The surface that the binder covers runs from a patch of strands and loops to a neighbouring helix on its target, a Rho termination factor N-terminal domain-containing protein from Marinilactibacillus psychrotolerans. The binder is a nanobody. Every structure and binding effect described here is computed rather than measured.

Target sequence: MEDKQYVAVEYFRDMEDENTEYDFGTIYPREGVDVPEERIQSLLTGKNRRNKKMIMEIKRLDPKLSKEEELEALKVDELKELAEQKEVEYDSKTTKPQLIKALLEAKE

Starting nanobody: QVQLVESGGGLVQPRGSLRLSCAASGFTIIGRFMSWYRQAPGKEREMVSTIAPSDGRTNYSDSVKGRFTISRDNAKNTVYLHMNSLKPEDTAVYYCNAYGYFSAPWGQGTQVTVSS

The two are predicted to dock like this:
């Protein structure tokens, strides 16, 4: 049972799956294929022939998540972009927990 | 409530152009891959185009490369599909999607009809 979702972030052919082509933005793996965990880790970490990360894990959007959990899934630069949209103040010293707290307290 | 609303479809003649819009509400598109899909009568829904969260990188199915352009406006929480050189084969209902949903709420879509 797959409980994680990945997306290709580079073009590659998967020699371990019949040279299936994956281009940027394509869900990895293709429908109906089980991929060994070692292969997944190789593609995630860049420990492969190309010395590059080829896929990344997609954080799931779950409507049941709290607003705090949703914000925790964002990167700091993404939280800063959201803060700018909502006119929430921050500076170069503001930490991720501080950004999240400020965003949670912002008027909707 | 999480919602994606597609608009901008219509009836257009061959080689015509349309711009589709996808407005998201209930969540931010910041940090998410966004994509367009389409479904023609009697066919399965197929991916048309995808755009990265932040760096503007895009991908297109072979059938639309060079004719369609995906773009995003995070400030408006909206994704666009500019369609040029339209063909009758592009006739379909077009849907947008946000990555991370494995049971994504599909909207009603927007109908694009290219006359033959």
């Amino acid at each position: 049972m797959e409980d994680k979702q990945y997306v290709a972030v580079e073009y590659f052919r998967d020699m371990e799956d019949e040279n299936t082509e994956y281009d940027f933005g394509t869900i990895y793996p293709r429908e109906g294929v089980d991929v060994p965990e070692e292969r997944i880790q190789s593609l995630l970490t860049g420990k492969n022939r190309r010395n590059k990360k080829m896929i990344m894990e997609i954080k799931r959007l779950d409507p049941k998540l709290s607003k705090e959990e949703e914000l925790e899934a964002l990167k700091v630069d993404e939280l800063k972009e959201l803060a700018e949209q909502k006119e929430v103040e921050y500076d170069s010293k503001t930490t991720k927990p501080q950004l999240i707290k400020a965003l949670l307290e912002a008027k909707e | 409530q999480v919602q994606l609303v597609e608009s901008g479809g219509g009836l257009v003649q061959p080689r015509g152009s349309l711009r589709l819009s996808c407005a998201a509400s209930g969540f931010t598109i910041i940090g998410r891959f966004m994509s367009w899909y389409r479904q023609a009568p009697g066919k399965e829904r197929e991916m048309v185009s995808t755009i990265a969260p932040s760096d503007g990188r895009t991908n297109y199915s072979d059938s639309v490369k060079g004719r369609f352009t995906i773009s995003r406006d995070n400030a408006k929480n909206t994704v666009y599909l500019h369609m040029n050189s339209l063909k009758p084969e592009d006739t379909a209902v077009y849907y947008c999607n946000a990555y991370g949903y494995f049971s994504a709420p599909w909207g009603q879509g927007t109908q694009v009809t290219v006359s033959s």

Residues are numbered sequentially along each chain, without an antibody numbering scheme. At the start, the binder's CDR1 loop reaches target L61 and the helix carrying E78, E81 and L82, CDR2 lies against target D23 to G25, and CDR3 covers target V7, I27, I58 and the loop around L61. All substitutions are in the binder, and each mutant is compared with the parent sequence, the best design so far.

Problem: Does S54I leave the predicted affinity intact?

Solution: No, predicted affinity drops. Binder S54 in CDR2 has no steady target contact, and with isoleucine the complex cannot be modelled with confidence. No lost contact explains this, and the parent sequence stays.

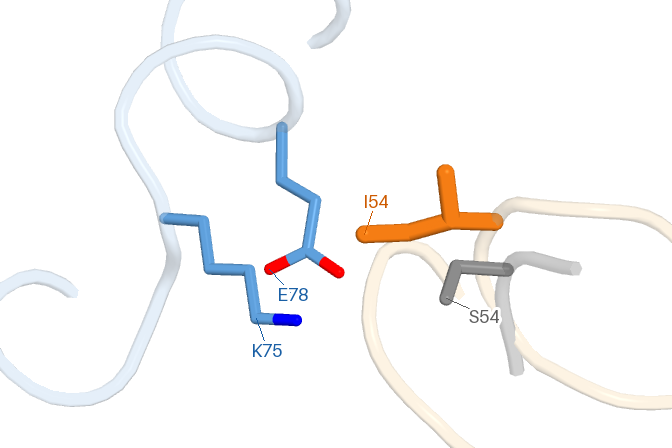
S54I near target K75 and E78, with the old side chain in gray, the new one in orange and target residues in blue. Throughout, dashed lines are the polar contacts of just the one model drawn; a bond that most other predictions lack is treated as absent in the text.

Problem: Is the G31Y/Y99Q/F102D mutant expected to hold onto the target as well as before?

Solution: No, it is predicted to hold on far less well, with no reliable pose. In the parent, G31 in CDR1 grazes target E78. In CDR3, Y99 lies against target V7, I27 and I58 and hydrogen-bonds to the G25 backbone, while F102 rests on target R60. Trading two rings for polar groups may sacrifice packing, but no single substitution can be blamed.

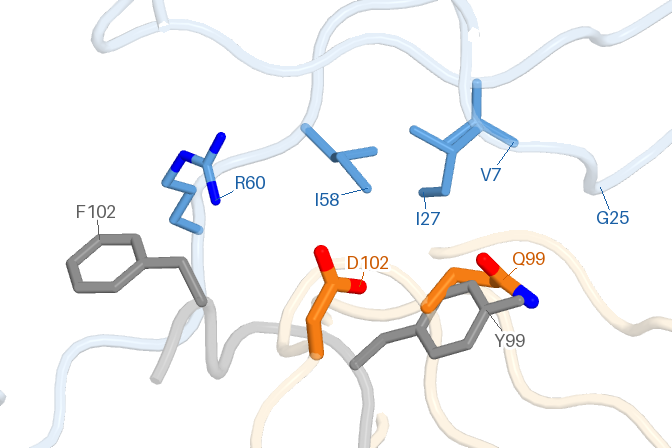
Y99Q and F102D with target V7, G25, I27, I58 and R60.

Problem: Does G100S make the binder stick better in the model?

Solution: No, predicted binding stays roughly where it was. G100 in CDR3 makes a backbone-to-backbone hydrogen bond with target L61, and serine also bonds to that backbone. Binder Y101 loses contact with L61 as binder P105 gains it, which looks like an even trade. The parent keeps its glycine.

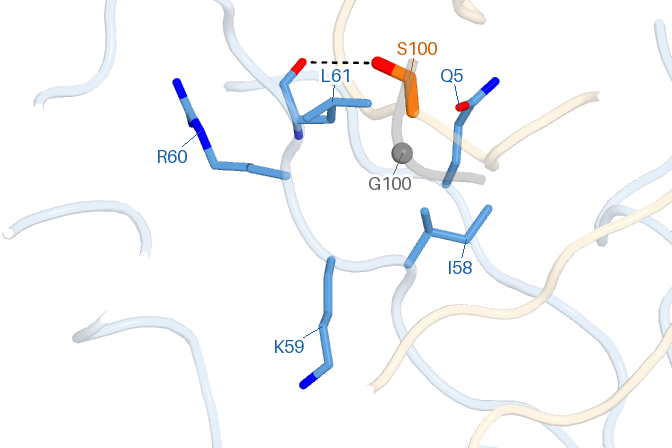
G100S with target Q5 and I58 to L61.

Problem: True or false: G31L/A52E/F102Y is predicted to bind less tightly than the parent sequence.

Solution: True, and by a wide margin, with no dependable pose. The parent's G31 brushes target E78, its F102 meets target R60, and its A52 in CDR2 sits against target F24. A charged glutamate may suit that aromatic neighbour poorly, though this mutant cannot separate the three effects.

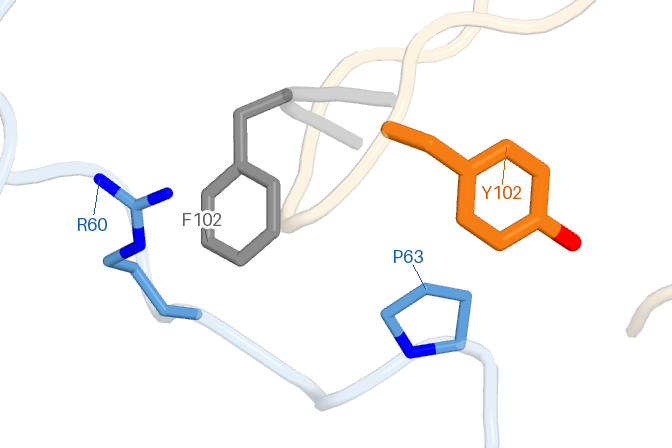
F102Y with target R60 and P63.

Problem: What does R57W do to predicted binding?

Solution: It weakens it. R57 in CDR2 leans on target F24, whereas the tryptophan mutant has no trustworthy placement. A long, flexible arginine may fit beside that ring in a way that a rigid indole cannot, so R57 stays.

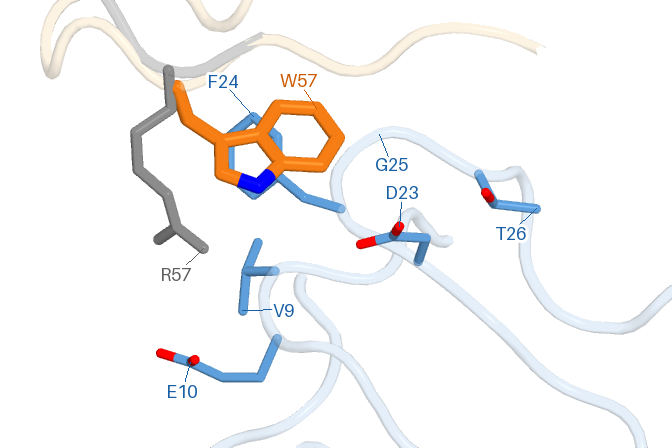
R57W laid onto the earlier design's pose, with target V9, E10 and D23 to T26.

Problem: Give a verdict on G31R: tighter, looser or the same predicted binding?

Solution: Much looser. G31 only skims target E78, and although a positive charge might seem a natural partner for glutamate, the arginine mutant yields no convincing complex. The contacts do not say why, but a nearby opposite charge is evidently not enough.

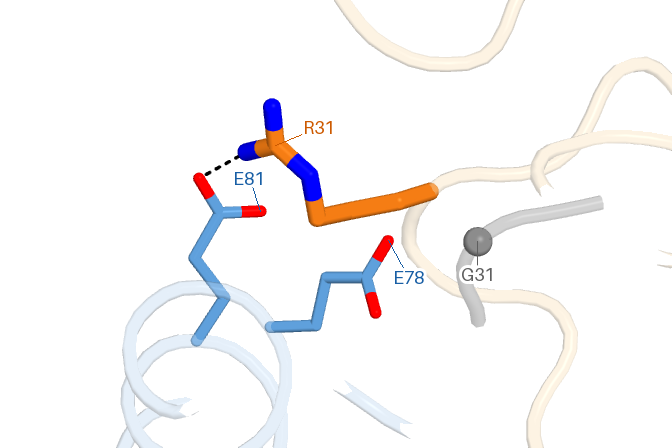
G31R near target E78 and E81.

Problem: Does the computed affinity survive T50K?

Solution: No, it falls sharply. T50 in CDR2 sits against target G25, and the lysine mutant cannot be placed reliably. Because glycine has no side chain, the two proteins can approach closely here, probably leaving little room for a long, charged residue.

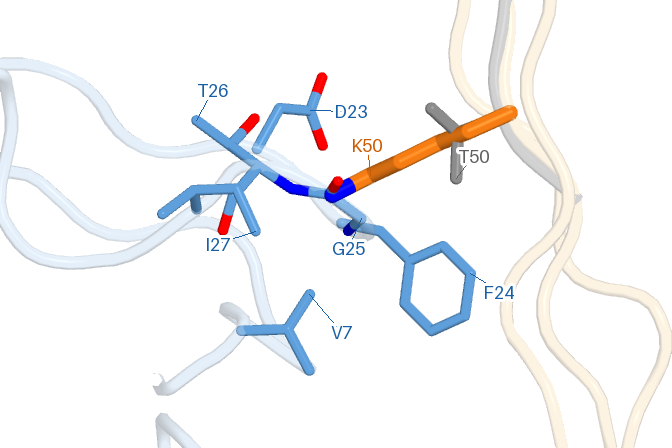
T50K laid onto the earlier design's pose, with target V7 and D23 to I27.

Problem: Is I30L/F33V/Y99N predicted to grip the target as well as the parent does?

Solution: No, the modelled grip is far weaker and the pose uncertain. In the parent's CDR1, I30 touches target E78, E81 and L82, and F33 covers target V7, F24 and G25. Shrinking both F33 and Y99 plausibly strips the cover from target V7 and its neighbours, although each substitution's share is unknown.

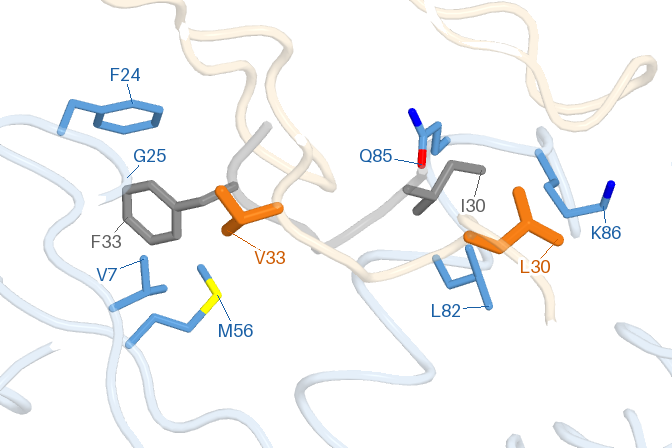
I30L and F33V with target V7, F24, G25, M56, L82, Q85 and K86.

Problem: Would you expect Y99F to improve binding?

Solution: Predicted binding hardly moves. Phenylalanine keeps target V7 and I58 but loses I27 and, lacking a hydroxyl, the hydrogen bond to the G25 backbone. The binder shifts, and its framework Y37 bonds to that backbone instead, perhaps compensating, while its F27 and R32 leave target L61. The hydroxyl seems dispensable, but without a gain the parent retains Y99.

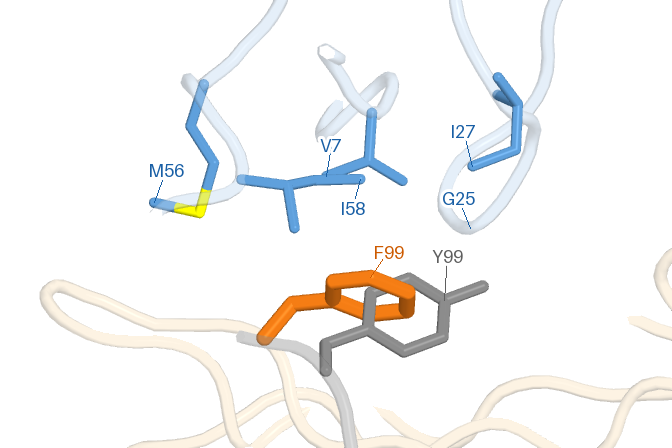
Y99F with target V7, G25, I27, M56 and I58.

Problem: True or false: the Y101N mutant binds less tightly than its parent in the model.

Solution: False; it is predicted to bind more tightly. Y101 in CDR3 touches target L61 and P63, while asparagine keeps only L61. Binder F33 gains target M56, and both F33 and T50 lose target G25. These contacts do not clearly explain the gain, though a smaller residue may let the loop settle more comfortably. Y101N enters the parent sequence.

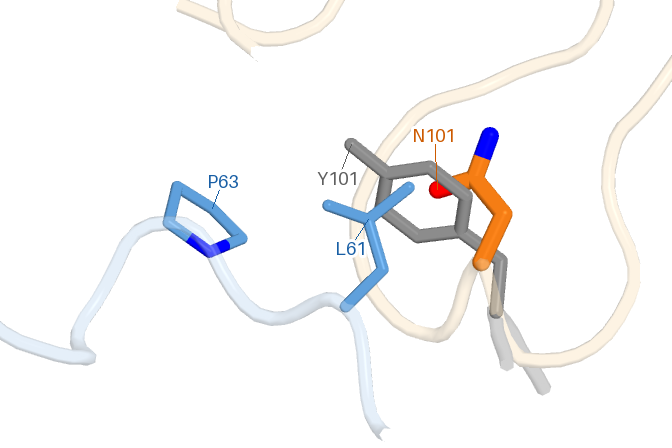
Y101N with target L61 and P63.

Problem: How does S103A affect predicted binding?

Solution: It weakens it. S103 in CDR3 lightly touches target L61 and P63, whereas alanine meets target I58 and forms backbone hydrogen bonds with K59 and L61. However, the binder shifts: its R32 loses both a hydrogen bond to the target K59 backbone and contact with L61, its F33 leaves target V7, and its E44 approaches the like charge of target E31. These costs appear to outweigh the local gains.

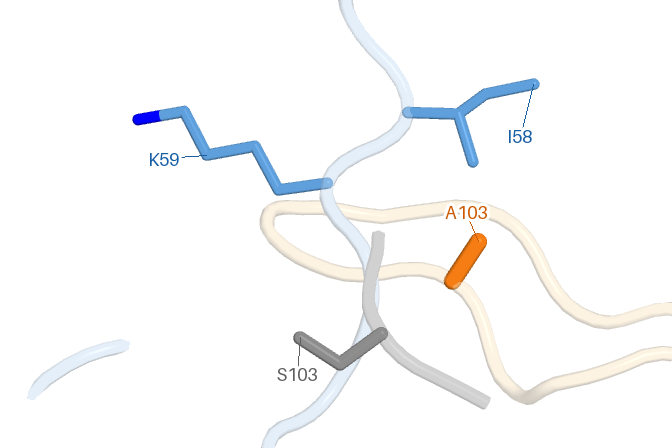
S103A with target I58 and K59, the old binder laid onto the new pose.

Problem: What is the computed verdict on R32L: tighter, looser or the same?

Solution: Looser. R32 in CDR1 hydrogen-bonds to the target K59 backbone and lies along L61, while leucine makes no lasting target contact. Binder F33 also slips off target V7 and M56. Arginine probably suits this site because it combines reach with a hydrogen-bonding tip.

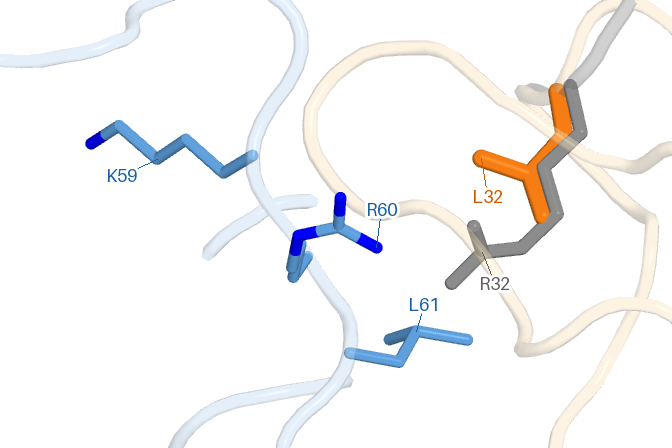
R32L with target K59, R60 and L61.

Problem: Does F33Y preserve the binder's predicted affinity?

Solution: No, predicted affinity declines. Tyrosine keeps target F24 and M56 but exchanges V7 for V9. The binder moves, pulling its F27 off target L61 and its R32 off both K59 and L61. The added hydroxyl may be hard to accommodate in this largely nonpolar patch, and F33 stays.

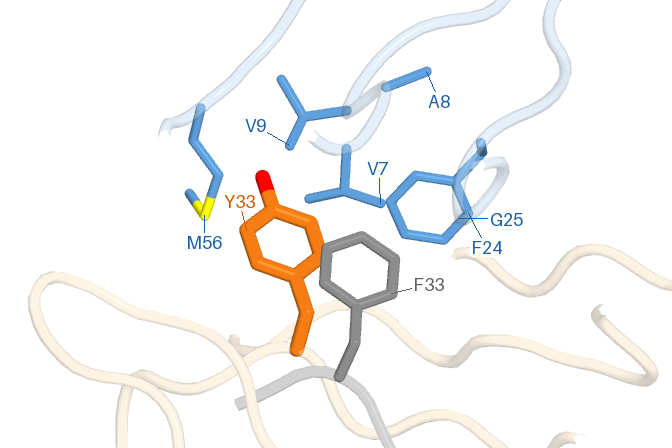
F33Y with target V7, A8, V9, F24, G25 and M56.

Problem: Does the modelled F33Y/N59M/S103E mutant hold on as well as its parent?

Solution: No, it is predicted to hold on less well. Y33 again trades target V7 for V9. In CDR2, methionine replaces binder N59's hydrogen bond to the target F24 backbone with packing against D23 and F24, while E103, like the serine before it, only grazes the target's L61 loop. The pose shifts, costing binder R32 its contacts and binder Y99 its bond to target G25. F33Y is unfavorable alone, and its companions do not rescue it.

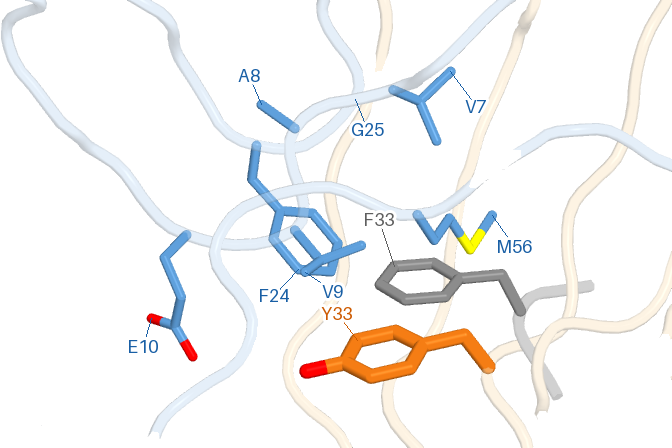
F33Y with target V7 to E10, F24, G25 and M56.

Problem: In your view, does F27I make the binder stick better?

Solution: No, predicted binding is about the same. Phenylalanine and isoleucine at this CDR1 position both rest on target L61, suggesting that the contact needs a hydrophobic side chain but not necessarily a ring. The parent keeps F27.

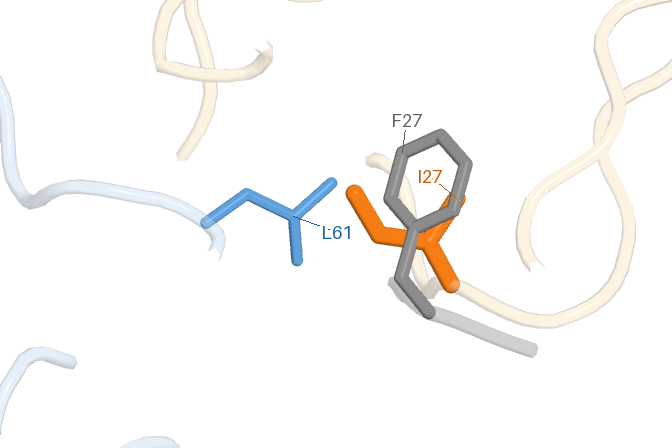
F27I with target L61.

Problem: True or false: G31L/D55S/F102L has a lower predicted affinity than the parent sequence.

Solution: False; its predicted affinity is higher. Binder G31, which in this parent makes a backbone hydrogen bond to target K59, becomes a leucine lying against target E70 and L74. Position 55 in CDR2 has no steady contact either way, and L102 keeps target Q5 while exchanging R60 for D3. The pose shifts, and binder T28 gains a hydrogen bond to target E70.

New helix contacts may help, as may losing a negative charge near an acidic target, but no substitution is isolated. Since G31L also appeared in a much weaker mutant, its companions or background evidently matter. All three substitutions are carried forward.

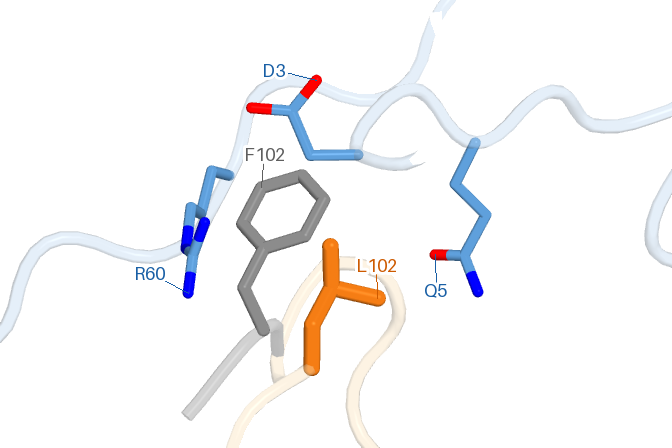
F102L with target D3, Q5 and R60, the old binder laid onto the new pose.

Problem: What is T28L/R32H/S54G predicted to do to binding?

Solution: It weakens it. In CDR1, L28 gains packing on target K67, E70 and L71 and keeps the backbone hydrogen bond to E70, but loses threonine's side-chain bond. H32 keeps target L61 but loses the K59 backbone. G54 gives up the hydrogen bond that serine now makes to target E78 and merely brushes E81. The lost bonds may outweigh the added packing, which would agree with R32L, though the blame cannot be divided.

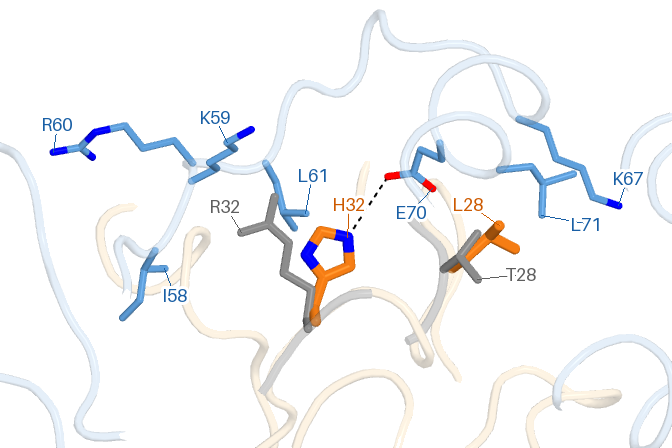
R32H and T28L with target I58 to L61, K67, E70 and L71.

Problem: Give a verdict on S54I in the present parent: tighter, looser or the same predicted binding?

Solution: Tighter. Isoleucine gives up serine's hydrogen bond to target E78 but nestles against E78, E81 and L82, and its backbone bonds to target Q85. Binder I30 regains target L82, while I30 and L31 leave L74. The same substitution weakened predicted binding in the starting design, so the intervening changes have probably brought position 54 to where a hydrophobic side chain can use the helix. S54I joins the parent sequence.

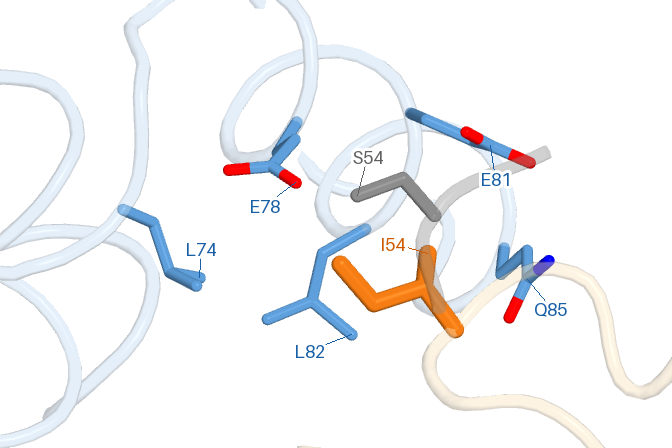
S54I with target L74, E78, E81, L82 and Q85.

Problem: Does L31I leave the predicted affinity intact?

Solution: Yes, it is essentially unchanged. Binder L31 touches target E70, and isoleucine adds L74 without a clear benefit. Either branched hydrophobic residue seems to suit this pose, and the parent keeps leucine.

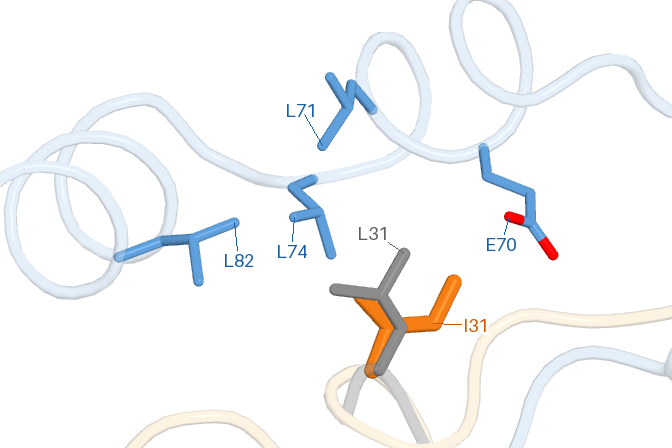
L31I with target E70, L71, L74 and L82.

The best design overall carries G31L/S54I/D55S/Y101N/F102L. It is predicted to bind far better than the starting nanobody, and its interface is modelled with confidence.

Final sequence: QVQLVESGGGLVQPRGSLRLSCAASGFTIILRFMSWYRQAPGKEREMVSTIAPISGRTNYSDSVKGRFTISRDNAKNTVYLHMNSLKPEDTAVYYCNAYGNLSAPWGQGTQVTVSS

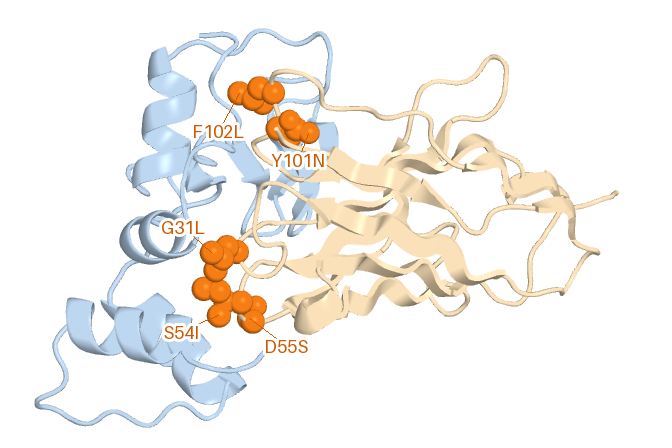
The whole final complex, with the target in pale blue, the binder in pale orange and side chains that differ from the start as orange spheres.

On this target, the predictions favor aromatic cover for the patch formed by V7, F24, G25, I27 and I58: phenylalanine at binder position 33, and tyrosine or phenylalanine at 99. Beside them, compact T50 and A52 sit against target G25 and F24, while binder R57 leans on F24 and binder N59 hydrogen-bonds to its backbone. Around target L61, the predictions favor a hydrophobic residue at binder 27, arginine at 32 to reach the K59 backbone, glycine or serine at 100, and asparagine over tyrosine at 101. On the helices, they favor the combination of binder T28 bonding to target E70, leucine or isoleucine at 31, and isoleucines at 30 and 54 against target L82, with I54 helping only in the later background.

The substitutions to avoid, by these predictions, are arginine at binder 31, leucine at 32, tyrosine at 33, lysine at 50, tryptophan at 57 and alanine at 103. Each was judged in a particular parent, however, and a substitution's predicted effect can reverse when the rest of the binder changes.